Q: The target is a bacterial DinB family protein, and the binder is a small protein of 64 residues. Here are the two sequences we begin from.
Target sequence: MIETVKRSITSQYEAGLCTIYYCVARCPDALWNSRVAKYPFCQAAFHALFYADYYLSPEPDAFRTQPFHLAHAAFFGDYEQLEDREPVGVYEKLAIQAYVRFCRDKAIETLAAETAEDLEAKTKFNRKDFSRLEAHIYNIRHLQHHSAQLSLRLRLDSDVDTPWIGAGWREPGVGK
Starting binder sequence: KKYTIEDLFDVYEAFAEENFGDPKYAWTDDGNEYAYSPEGKEKLQAYLDAHTGFHVDFFLWLIS

Predicted complex (target, then binder):
């Protein structure tokens, strides 16, 4: 039972991340910084990944001390050192895609290490009254929520579709 | 002047404390429903104007 739960959650994290990876890869350059409802495409992509990463951490204090984050402080500026009174981040596609892969690796490693007791315990993100298990389900739902919005923007603004990813990670082919 | 995401969470809790006497109300279903209501957004915008300078739409997006 526990291994099926962990495999299922990992598989669904990967599917959501893979979906956003395709959205980023297929976004025309002209749309990358375009705004829908005040929010640039690239900032919405970052937002989804930031929270996937944040809630994958065992607790809030563990988030900032990750070597990736210490090495890339400016990349996290809108959420960790915001001086303006609105998000101002501008992101390279390759940096966003690297962040997707970081989040995927983190999801795999996190679920591999977590026990049934860990998943049954209350999440250490005290703003939600969730078990750790429900926090993962919430996190995947949030990730897919934003991935679906990005997918819709692509269809409406450029007639671009992304493949349907139902489970796991599908390595993008050469030329995609 | 620089904000972390946890600083913004603290601002939201401070709003809930001022308006409802309980900072944890911010994270309840009722507190969140209020913040997205027309009345709640107006009150939150006024609070943000007085304390931070954020537009309520950017603030709610960043913390959601």
């Amino acid at each position: 039972m526990i291994e099926t739960v962990k495999r299922s959650i990992t598989s669904q994290y990967e599917a959501g991340l893979c979906t956003i990876y395709y959205c980023v890869a297929r976004c025309p350059d002209a749309l990358w910084n375009s705004r829908v409802a005040k929010y640039p495409f690239c900032q919405a992509a970052f937002h989804a990944l930031f929270y996937a990463d944040y809630y994958l951490s065992p607790e809030p204090d563990a988030f900032r001390t990750q070597p990736f984050h210490l090495a890339h402080a400016a990349f996290f500026g809108d959420y960790e050192q915001l001086e303006d009174r609105e998000p101002v981040g501008v992101y390279e596609k390759l940096a966003i895609q690297a962040y997707v892969r970081f989040c995927r690796d983190k999801a795999i490693e996190t679920l591999a290490a977590e026990t049934a007791e860990d998943l049954e315990a209350k999440t250490k993100f005290n703003r939600k009254d969730f078990s750790r298990l429900e926090a993962h389900i919430y996190n995947i739902r949030h990730l897919q929520h934003h991935s679906a919005q990005l997918s819709l923007r692509l269809r409406l603004d450029s007639d671009v579709d992304t493949p349907w990813i139902g489970a796991g990670w599908r390595e993008p082919g050469v030329g995609k | 002047k620089k904000y972390t995401i946890e600083d913004l969470f603290d601002v939201y809790e401070a709003f809930a404390e001022e308006n409802f006497g309980d900072p944890k109300y911010a994270w309840t279903d009722d507190g969140n429903e209020y913040a997205y209501s027309p009345e709640g957004k107006e009150k939150l915008q006024a609070y943000l104007d007085a304390h931070t300078g954020f537009h309520v739409d950017f603030f709610l997006w960043l913390i959601s």
How does the starting design sit on the target?

A: Two stretches of the binder do most of the work. The first runs from the opening loop into helix 1. There Tyr3 pairs backbone to backbone with the target's Gln81 and Leu82 and rests on Arg85, Ile5 nestles against Phe50 and Tyr79, Glu6 forms a salt bridge with Arg64, and Phe9 covers Tyr51, Tyr54 and Arg127. The second is helix 5, near the binder's end. There Asp57 pairs with Lys38, Phe58 lies over Lys38, Tyr39, Glu86 and Pro87, Trp61 fills a pocket around Tyr39, Gln43, Ala44 and His47, and Leu62 meets Tyr79 and Pro87. Every structure and every binding outcome here is computed, not measured, so take each as a prediction.

Q: Round 1 combines Lys1Phe, in the opening loop, with Asp57Gln, in helix 5. Lys1 gives Arg85 a backbone hydrogen bond, while Asp57 has its salt bridge with Lys38 and a backbone bond to Tyr39. Is the binder predicted to bind better with this pair?

A: No, far worse, so the starting design remains the parent. The model finds no placement it can trust, which leaves no new contacts to read. Gln57 is neutral and cannot keep the salt bridge with Lys38, which may contribute, but the pair can't be separated.

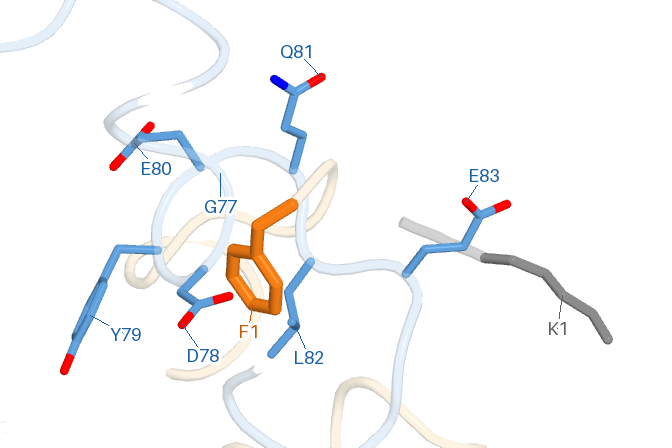
Lys1Phe, with the variant laid onto the earlier design's pose, near target residues Tyr79 to Glu83 (old side chain gray, new one orange, target residues blue). Here and below, any dashes link polar atoms that lie close in one sampled model; the text follows the consensus of the predictions, so the two can differ.

Q: Round 2 keeps Asp57Gln in the mix and adds Lys1Ala and Tyr3Val. Tyr3 is the loop residue that pairs with Gln81 and Leu82 and rests on Arg85. Does this variant bind more tightly than the parent in the predictions?

A: No, much less tightly, and the parent stands. Again no dependable pose emerges. Valine is smaller than tyrosine and has no ring to lay on Arg85, and the Lys38 salt bridge is again unavailable. Either could matter, and nothing here isolates them.

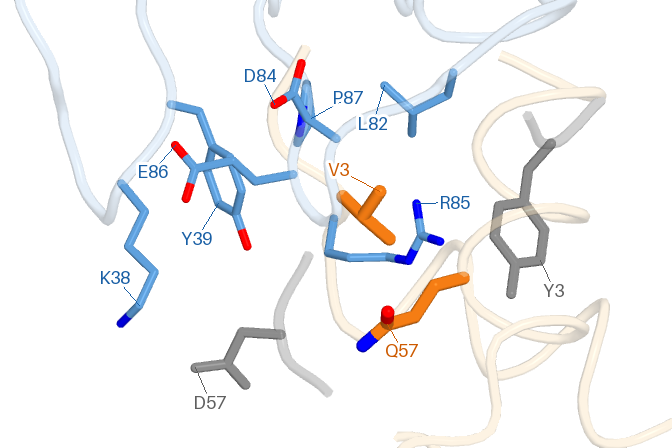
Tyr3Val and Asp57Gln, with the variant laid onto the earlier design's pose, near target residues Lys38, Tyr39, Leu82 and Arg85.

Q: Round 3 is Lys1Gln, Phe58Pro and Leu62Asp. The last two change helix 5: Phe58 covers Lys38, Tyr39, Glu86 and Pro87, and Leu62 packs against Tyr79 and Pro87 while its backbone bonds to Tyr51. Do these mutations render the binder less effective, by prediction?

A: Yes, far less effective, so the parent is unchanged. The model can't place this binder reliably either. Proline tends to break helices, a likely problem in the middle of a contact helix, though the three mutations come as a package.

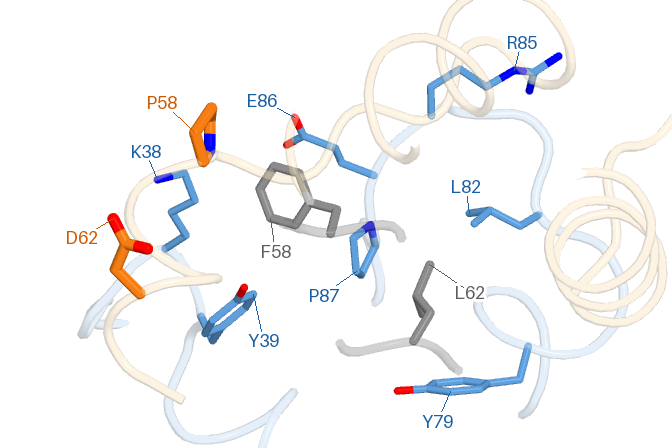
Phe58Pro and Leu62Asp, with the variant laid onto the earlier design's pose, near target residues Tyr39, Tyr79, Glu86 and Pro87.

Q: Round 4 brings Tyr3Asp, Ile5Thr and Phe58Trp. Tyr3 and Phe58 have the contacts already described, and Ile5, at the start of helix 1, sits on Phe50 and Tyr79 and shares a backbone pairing with Tyr79. Is the predicted binding stronger or weaker?

A: Neither; it comes out about equal, and the parent is kept. Asp3 forms a salt bridge with Arg85, Thr5 hydrogen-bonds to Arg64, and Trp58 reaches Pro40 and hydrogen-bonds to Glu86. Against that, Thr4 no longer touches Glu80. Gains and losses may offset each other, so none of the three can be judged alone.

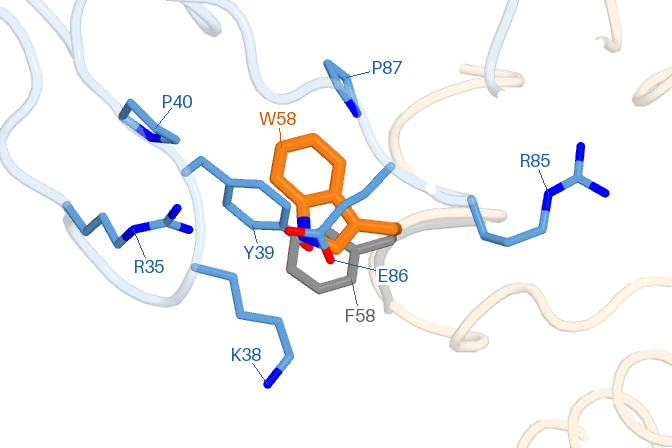
Phe58Trp, near target residues Lys38, Tyr39, Pro40, Glu86 and Pro87.

Q: Round 5 is Ile5His, Trp27Glu and Gly53Asp. Ile5 is in its greasy spot by Phe50 and Tyr79, Trp27 in helix 2 lies on Arg127, and Gly53, in a loop, is only just within reach of Arg85. Does predicted binding rise?

A: No, it falls sharply, and the parent carries on. No trustworthy pose comes back, so the contacts can't explain the drop. Histidine is more polar than isoleucine and may suit that greasy spot poorly, but this is only one candidate among three mutations.

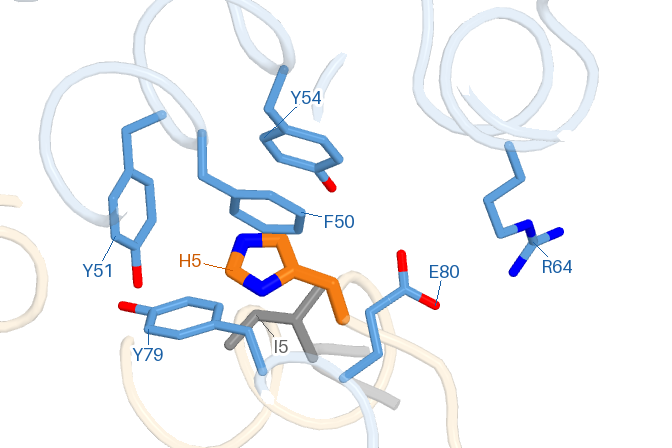
Ile5His, near target residues Phe50, Tyr51, Arg64 and Tyr79.

Q: Imagine a version that differs from the parent only by Lys24Asp, Leu62His and Ile63Trp. Lys24, in helix 2, grazes Asn126; Leu62 packs on Tyr79 and Pro87; Ile63, beside it, just meets Tyr51. How would its predicted affinity compare in this sixth round?

A: Far lower than the parent's, so the parent holds its place. The whole binder shifts. His62 hydrogen-bonds to Tyr51 and touches Tyr79 and Leu82, but the contact with Pro87 goes, and Ile5 loses both its packing and its backbone pairing at Tyr79. A polar histidine probably fills leucine's greasy role less well, though its partners may share the blame.

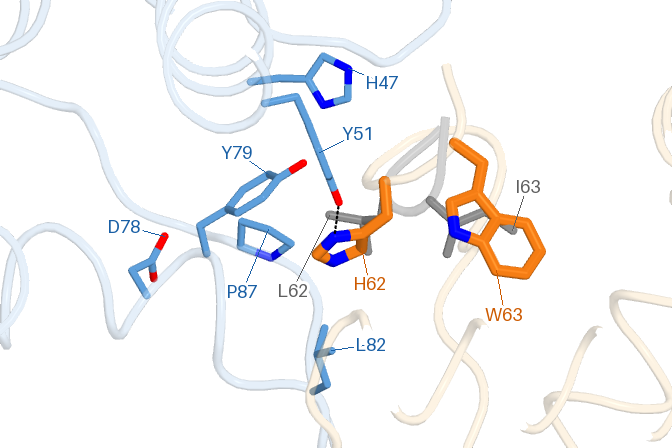
Leu62His and Ile63Trp, near target residues Tyr51, Tyr79, Leu82 and Pro87.

Q: Round 7 stays in helix 1 with Glu6Asp and Phe9Glu. Glu6 hydrogen-bonds to Tyr54 and pairs with Arg64; Phe9 covers Tyr51, Tyr54 and Arg127. Is the binder predicted to bind better with both?

A: No, about the same, and the parent is retained. Asp6 keeps the salt bridge with Arg64 but drops the bond to Tyr54. Glu9 gives up both tyrosines and gains a salt bridge with Arg127. Opposite charge plausibly makes up for the lost ring, since this edge of the target is rich in arginine.

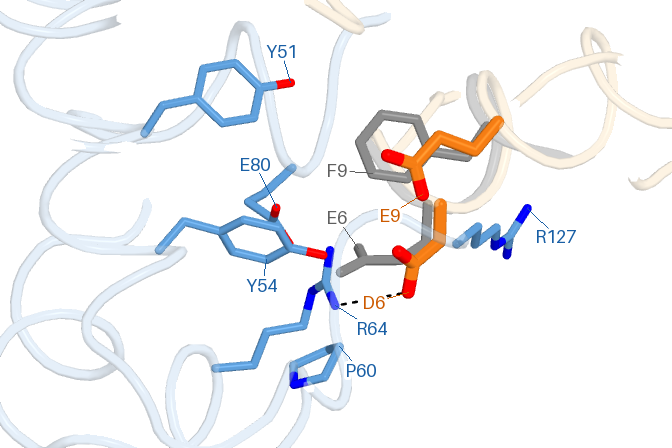
Glu6Asp and Phe9Glu, near target residues Tyr51, Tyr54, Arg64 and Arg127.

Q: In round 8 the mutations are Ile5Asp and Trp61His. Trp61 is the helix 5 residue packed among Tyr39, Gln43, Ala44, His47 and Pro87. Does the variant bind more tightly than the parent, by prediction?

A: No, far less tightly; the parent stays. Asp5 gains a salt bridge with Arg64, but it loses Tyr79 and sits close to the like-charged Glu80. His61 keeps only Tyr39 and His47. The smaller ring covers less of the pocket, a probable cost, but the two mutations can't be told apart.

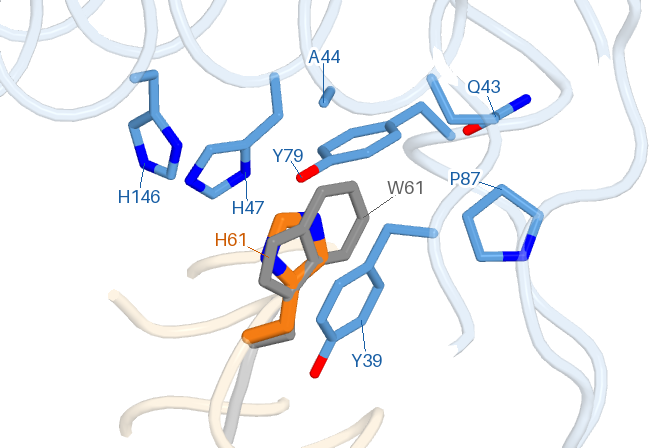
Trp61His, near target residues Tyr39, Gln43, Ala44, His47 and Pro87.

Q: Round 9 changes the opening loop: Lys1Met and Thr4Ser. Lys1 bonds to Arg85 through its backbone, and Thr4 rests on Glu80. Do they render the binder less effective in the predictions?

A: No, more effective. Both mutations are carried forward, and this variant becomes the parent. Met1 keeps the backbone bond to Arg85, and Ser4 stays on Glu80 while adding a hydrogen bond to Arg64. Removing a positive charge beside Arg85 may also help, but the two changes arrive together.

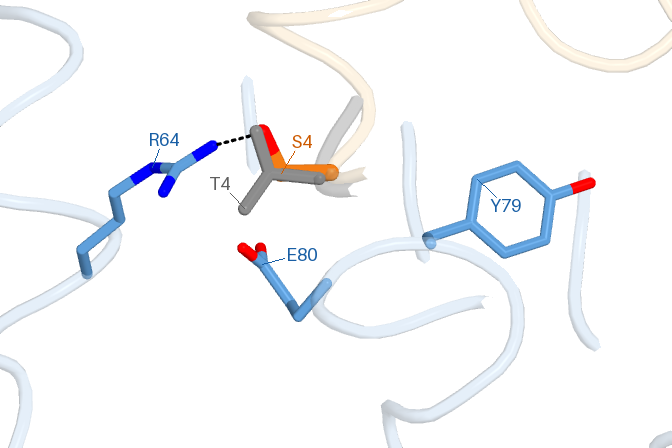
Thr4Ser, near target residues Arg64, Tyr79 and Glu80.

Q: Round 10 offers Ile5Val, Thr52Leu and Ser64Thr. In the new parent Ile5 touches Phe50, Tyr51 and Tyr79. Thr52, at helix 4, bonds to Arg85 through its backbone, and Ser64, at the tail, does the same with His142. Is predicted binding stronger or weaker?

A: Weaker, so the round 9 design remains the parent. Val5 loses Tyr51 but keeps its other contacts, and both backbone bonds survive at positions 52 and 64. Met1 loses its bond to Arg85. These modest changes don't clearly explain the result.

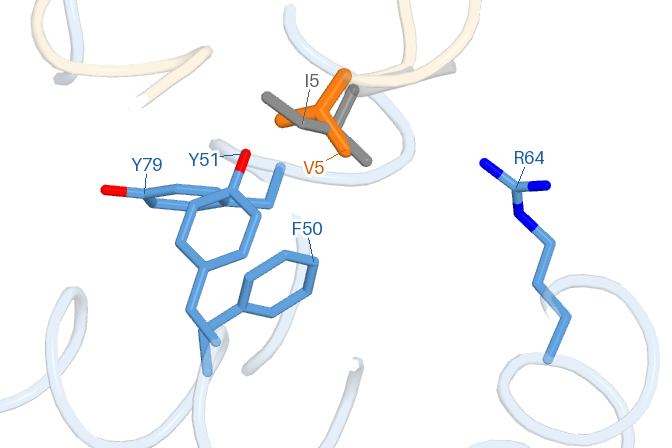
Ile5Val, near target residues Phe50, Tyr51 and Tyr79.

Q: Round 11 is Tyr3Lys with Ser64Phe. Tyr3 still pairs with Gln81 and Leu82 and lies on Arg85, and Ser64 still holds His142 through its backbone. Does predicted binding rise?

A: No, it falls a long way, and the parent is untouched. Lys3 finds a salt bridge with Asp84 and keeps its pairing with Leu82, but contact with Arg85 goes, as do the backbone bonds from Met1 and Thr52 to that arginine. A positive charge near Arg85 is probably unwelcome. Phe64 keeps its bond to His142, yet its share in the loss is unknown.

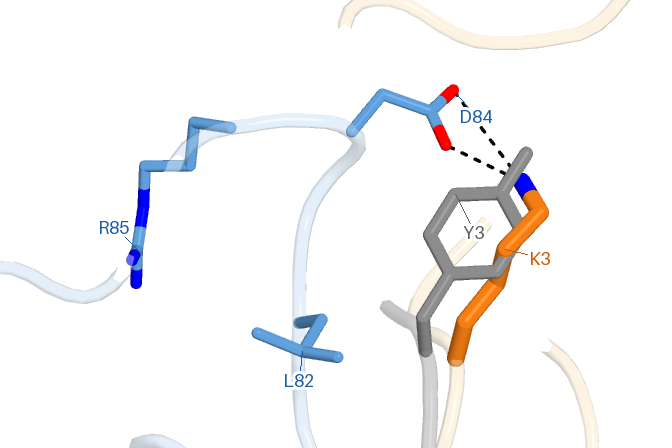
Tyr3Lys, near target residues Leu82, Asp84 and Arg85.

Q: Now picture the parent altered only by Met1Arg, Tyr3Ile and Glu6Arg, which makes round 12. Met1 has its backbone bond to Arg85, and Glu6 now bonds to Tyr54 and pairs with Arg127. How would the predicted affinity compare?

A: Much lower than the parent's, so nothing is carried forward. Arg6 lies against Arg64, positive beside positive, and the salt bridge from Glu13 to Arg127 disappears too. Arg1 scarcely meets Arg85, while Ile3 keeps Leu82 and Arg85. Charge repulsion is the likeliest culprit, though not a proven one.

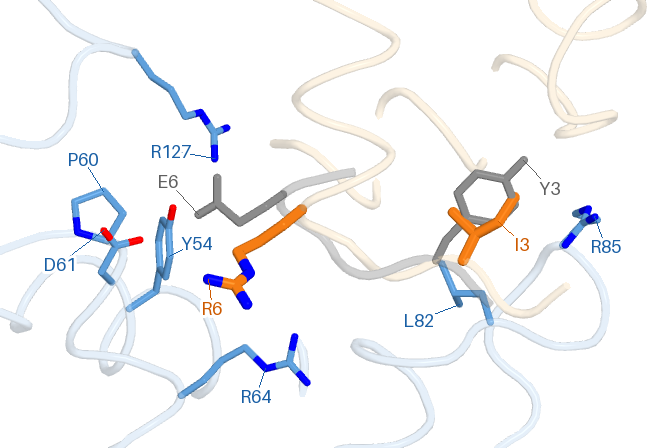
Tyr3Ile and Glu6Arg, near target residues Tyr54, Arg64, Leu82, Arg85 and Arg127.

Q: Round 13 is Met1Gln, Asp29Thr and Phe58Trp. Met1 has its backbone bond to Arg85, Asp29 in helix 3 has no lasting contact with the target, and Phe58 covers Lys38, Tyr39, Glu86 and Pro87. Is the binder predicted to bind better?

A: Yes, better. All three mutations are kept, and this is the new parent. Gln1 retains the backbone bond, and Thr29 still touches nothing. Trp58 gives up Lys38 but gains Pro40 and a hydrogen bond to Glu86. Tryptophan's larger ring, with its polar NH, is a reasonable explanation, though the mutations aren't tested singly.

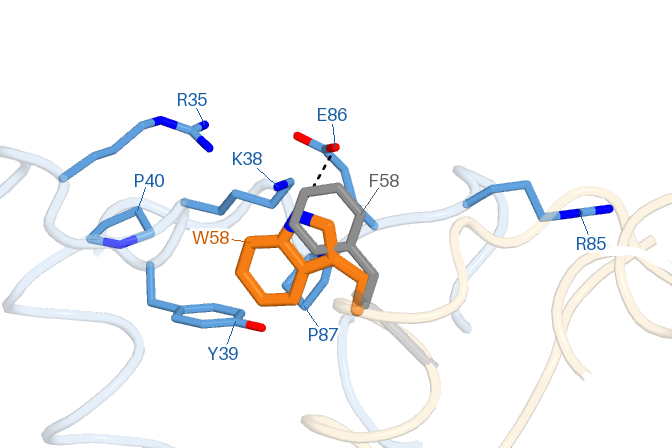
Phe58Trp, near target residues Lys38, Tyr39, Pro40, Glu86 and Pro87.

Q: Round 14 puts Trp58Gln together with Ser64Trp. Trp58 holds Tyr39, Pro40, Glu86 and Pro87, and Ser64 has its backbone bond to His142. Does this bind more tightly than the parent, by prediction?

A: No, less tightly, and the round 13 design stays as parent. Gln58 touches only Glu86, while Trp64 preserves the bond to His142. Losing the broad aromatic surface at position 58 probably hurts, but the tail mutation can't be excluded.

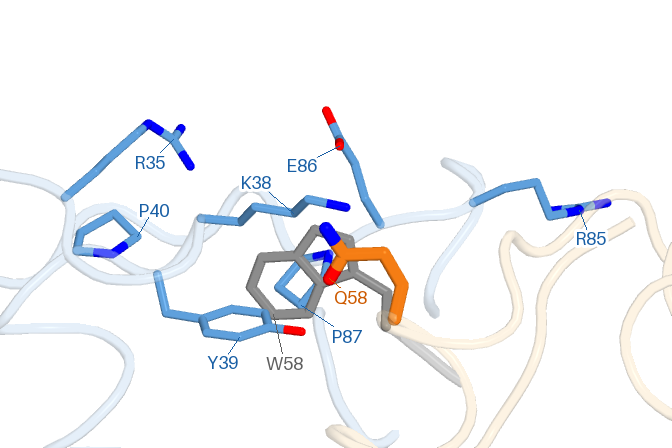
Trp58Gln, near target residues Tyr39, Pro40, Glu86 and Pro87.

Q: Round 15 looks gentle: Gly53Ala and Ile63Leu. Gly53 has only a faint contact with Arg85, and Ile63 a faint one with Tyr51. Do they render the binder less effective in the predictions?

A: Yes, far less effective, so the parent stays. Ala53 actually gains packing and a backbone bond at Arg85, but Gln1 and Thr52 lose their bonds there and Tyr3 loses its packing. Leu63 changes little. Glycine is the more flexible residue, so alanine may disturb this loop, but the contacts don't fully account for so large a drop.

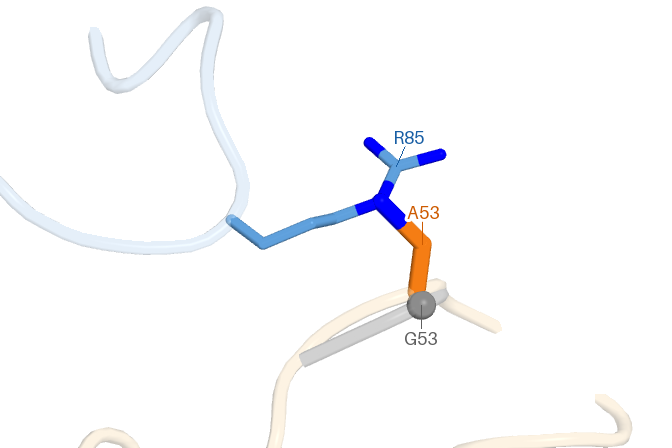
Gly53Ala, near target residue Arg85.

Q: Round 16 is Asp10Leu, Phe54Leu and Ser64Gln. Asp10, in helix 1, forms a salt bridge with Arg127; Phe54, in a loop, packs on Leu82 and Arg85; Ser64 bonds to His142. Is predicted binding stronger or weaker?

A: Weaker, and the parent is kept. Leu10 hardly meets Arg127, as a side chain without charge cannot form that salt bridge, a likely part of the loss. Leu54 still reaches Leu82 and Arg85, and Gln64 still bonds to His142, but the bonds from Gln1 and Thr52 to Arg85 vanish. The shares can't be divided.

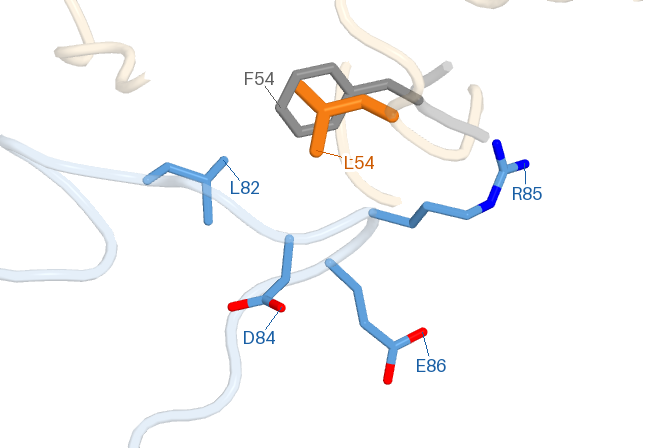
Phe54Leu, near target residues Leu82, Asp84, Arg85 and Glu86.

Q: Round 17 trims both helix 5 tryptophans: Trp58Phe and Trp61Phe. Trp58 has its packing and its bond to Glu86. Trp61 now packs on Tyr39, Ala44, His47 and His146 and hydrogen-bonds to His47 and Tyr79. Does predicted binding rise?

A: No, it falls, and the round 13 design remains the parent. Phe58 touches Lys38, Glu86 and Pro87 but loses the bond to Glu86. Phe61 packs on Tyr39, Ala44, His47 and Pro87, with only a backbone bond to His47. Phenylalanine's side chain has no hydrogen-bonding group, which may explain the loss, though not which position matters more.

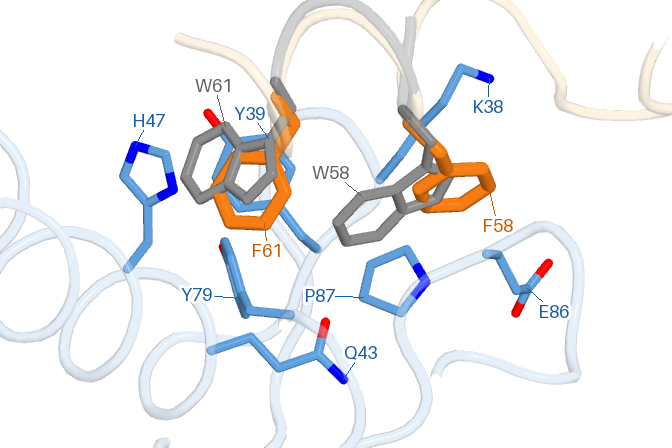
Trp58Phe and Trp61Phe, near target residues Tyr39, His47, Tyr79, Glu86 and Pro87.

Q: So which design finishes as the best, and what is its sequence?

A: The round 13 design, predicted to bind better than the starting one. It differs by Lys1Gln, Thr4Ser, Asp29Thr and Phe58Trp.
Final binder sequence: QKYSIEDLFDVYEAFAEENFGDPKYAWTTDGNEYAYSPEGKEKLQAYLDAHTGFHVDWFLWLIS

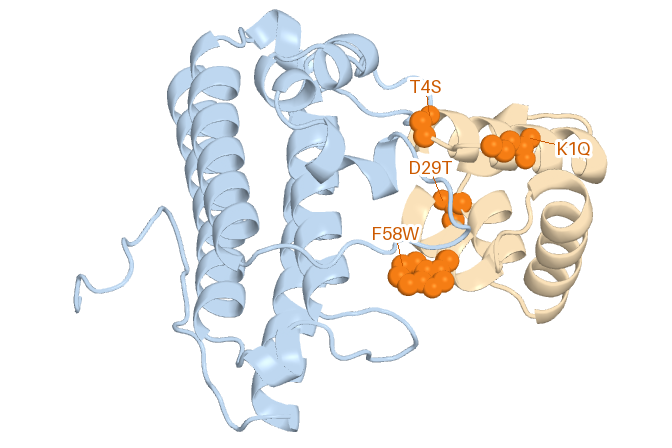
The whole final complex, with the target in pale blue, the binder in pale orange, and the side chains that differ from the start as orange spheres.

Q: What does this target want from a binder?

A: The predictions favor a broad aromatic grip from helix 5. Tryptophan looks best at 58 and 61, where it can pack around Tyr39 and also hydrogen-bond; phenylalanine at both together, or a smaller polar residue at either, goes with weaker predictions. Keep greasy leucine at 62 and acidic Asp57 opposite Lys38, although their replacements were always tested in company.

On helix 1, the arginines at 64 and 127 call for acids. Aspartate works about as well as glutamate at 6 when paired with glutamate at 9, while arginine at 6 appears in a far weaker variant. Asp10 looks worth keeping. Ile5 is the safest choice beside Phe50 and Tyr79: threonine held level only alongside other changes, and valine, histidine and aspartate all came in losing combinations.

Around Arg85, avoid adding positive charge at 1 or 3. Tyr3 is a sound default, with aspartate a possible alternative. Preserve Gly53 and the backbone bonds from 1 and 52. Serine at 4 is favored, though its gain came together with a change at 1. At 64 the backbone makes the contact, so a new side chain there has no clear benefit.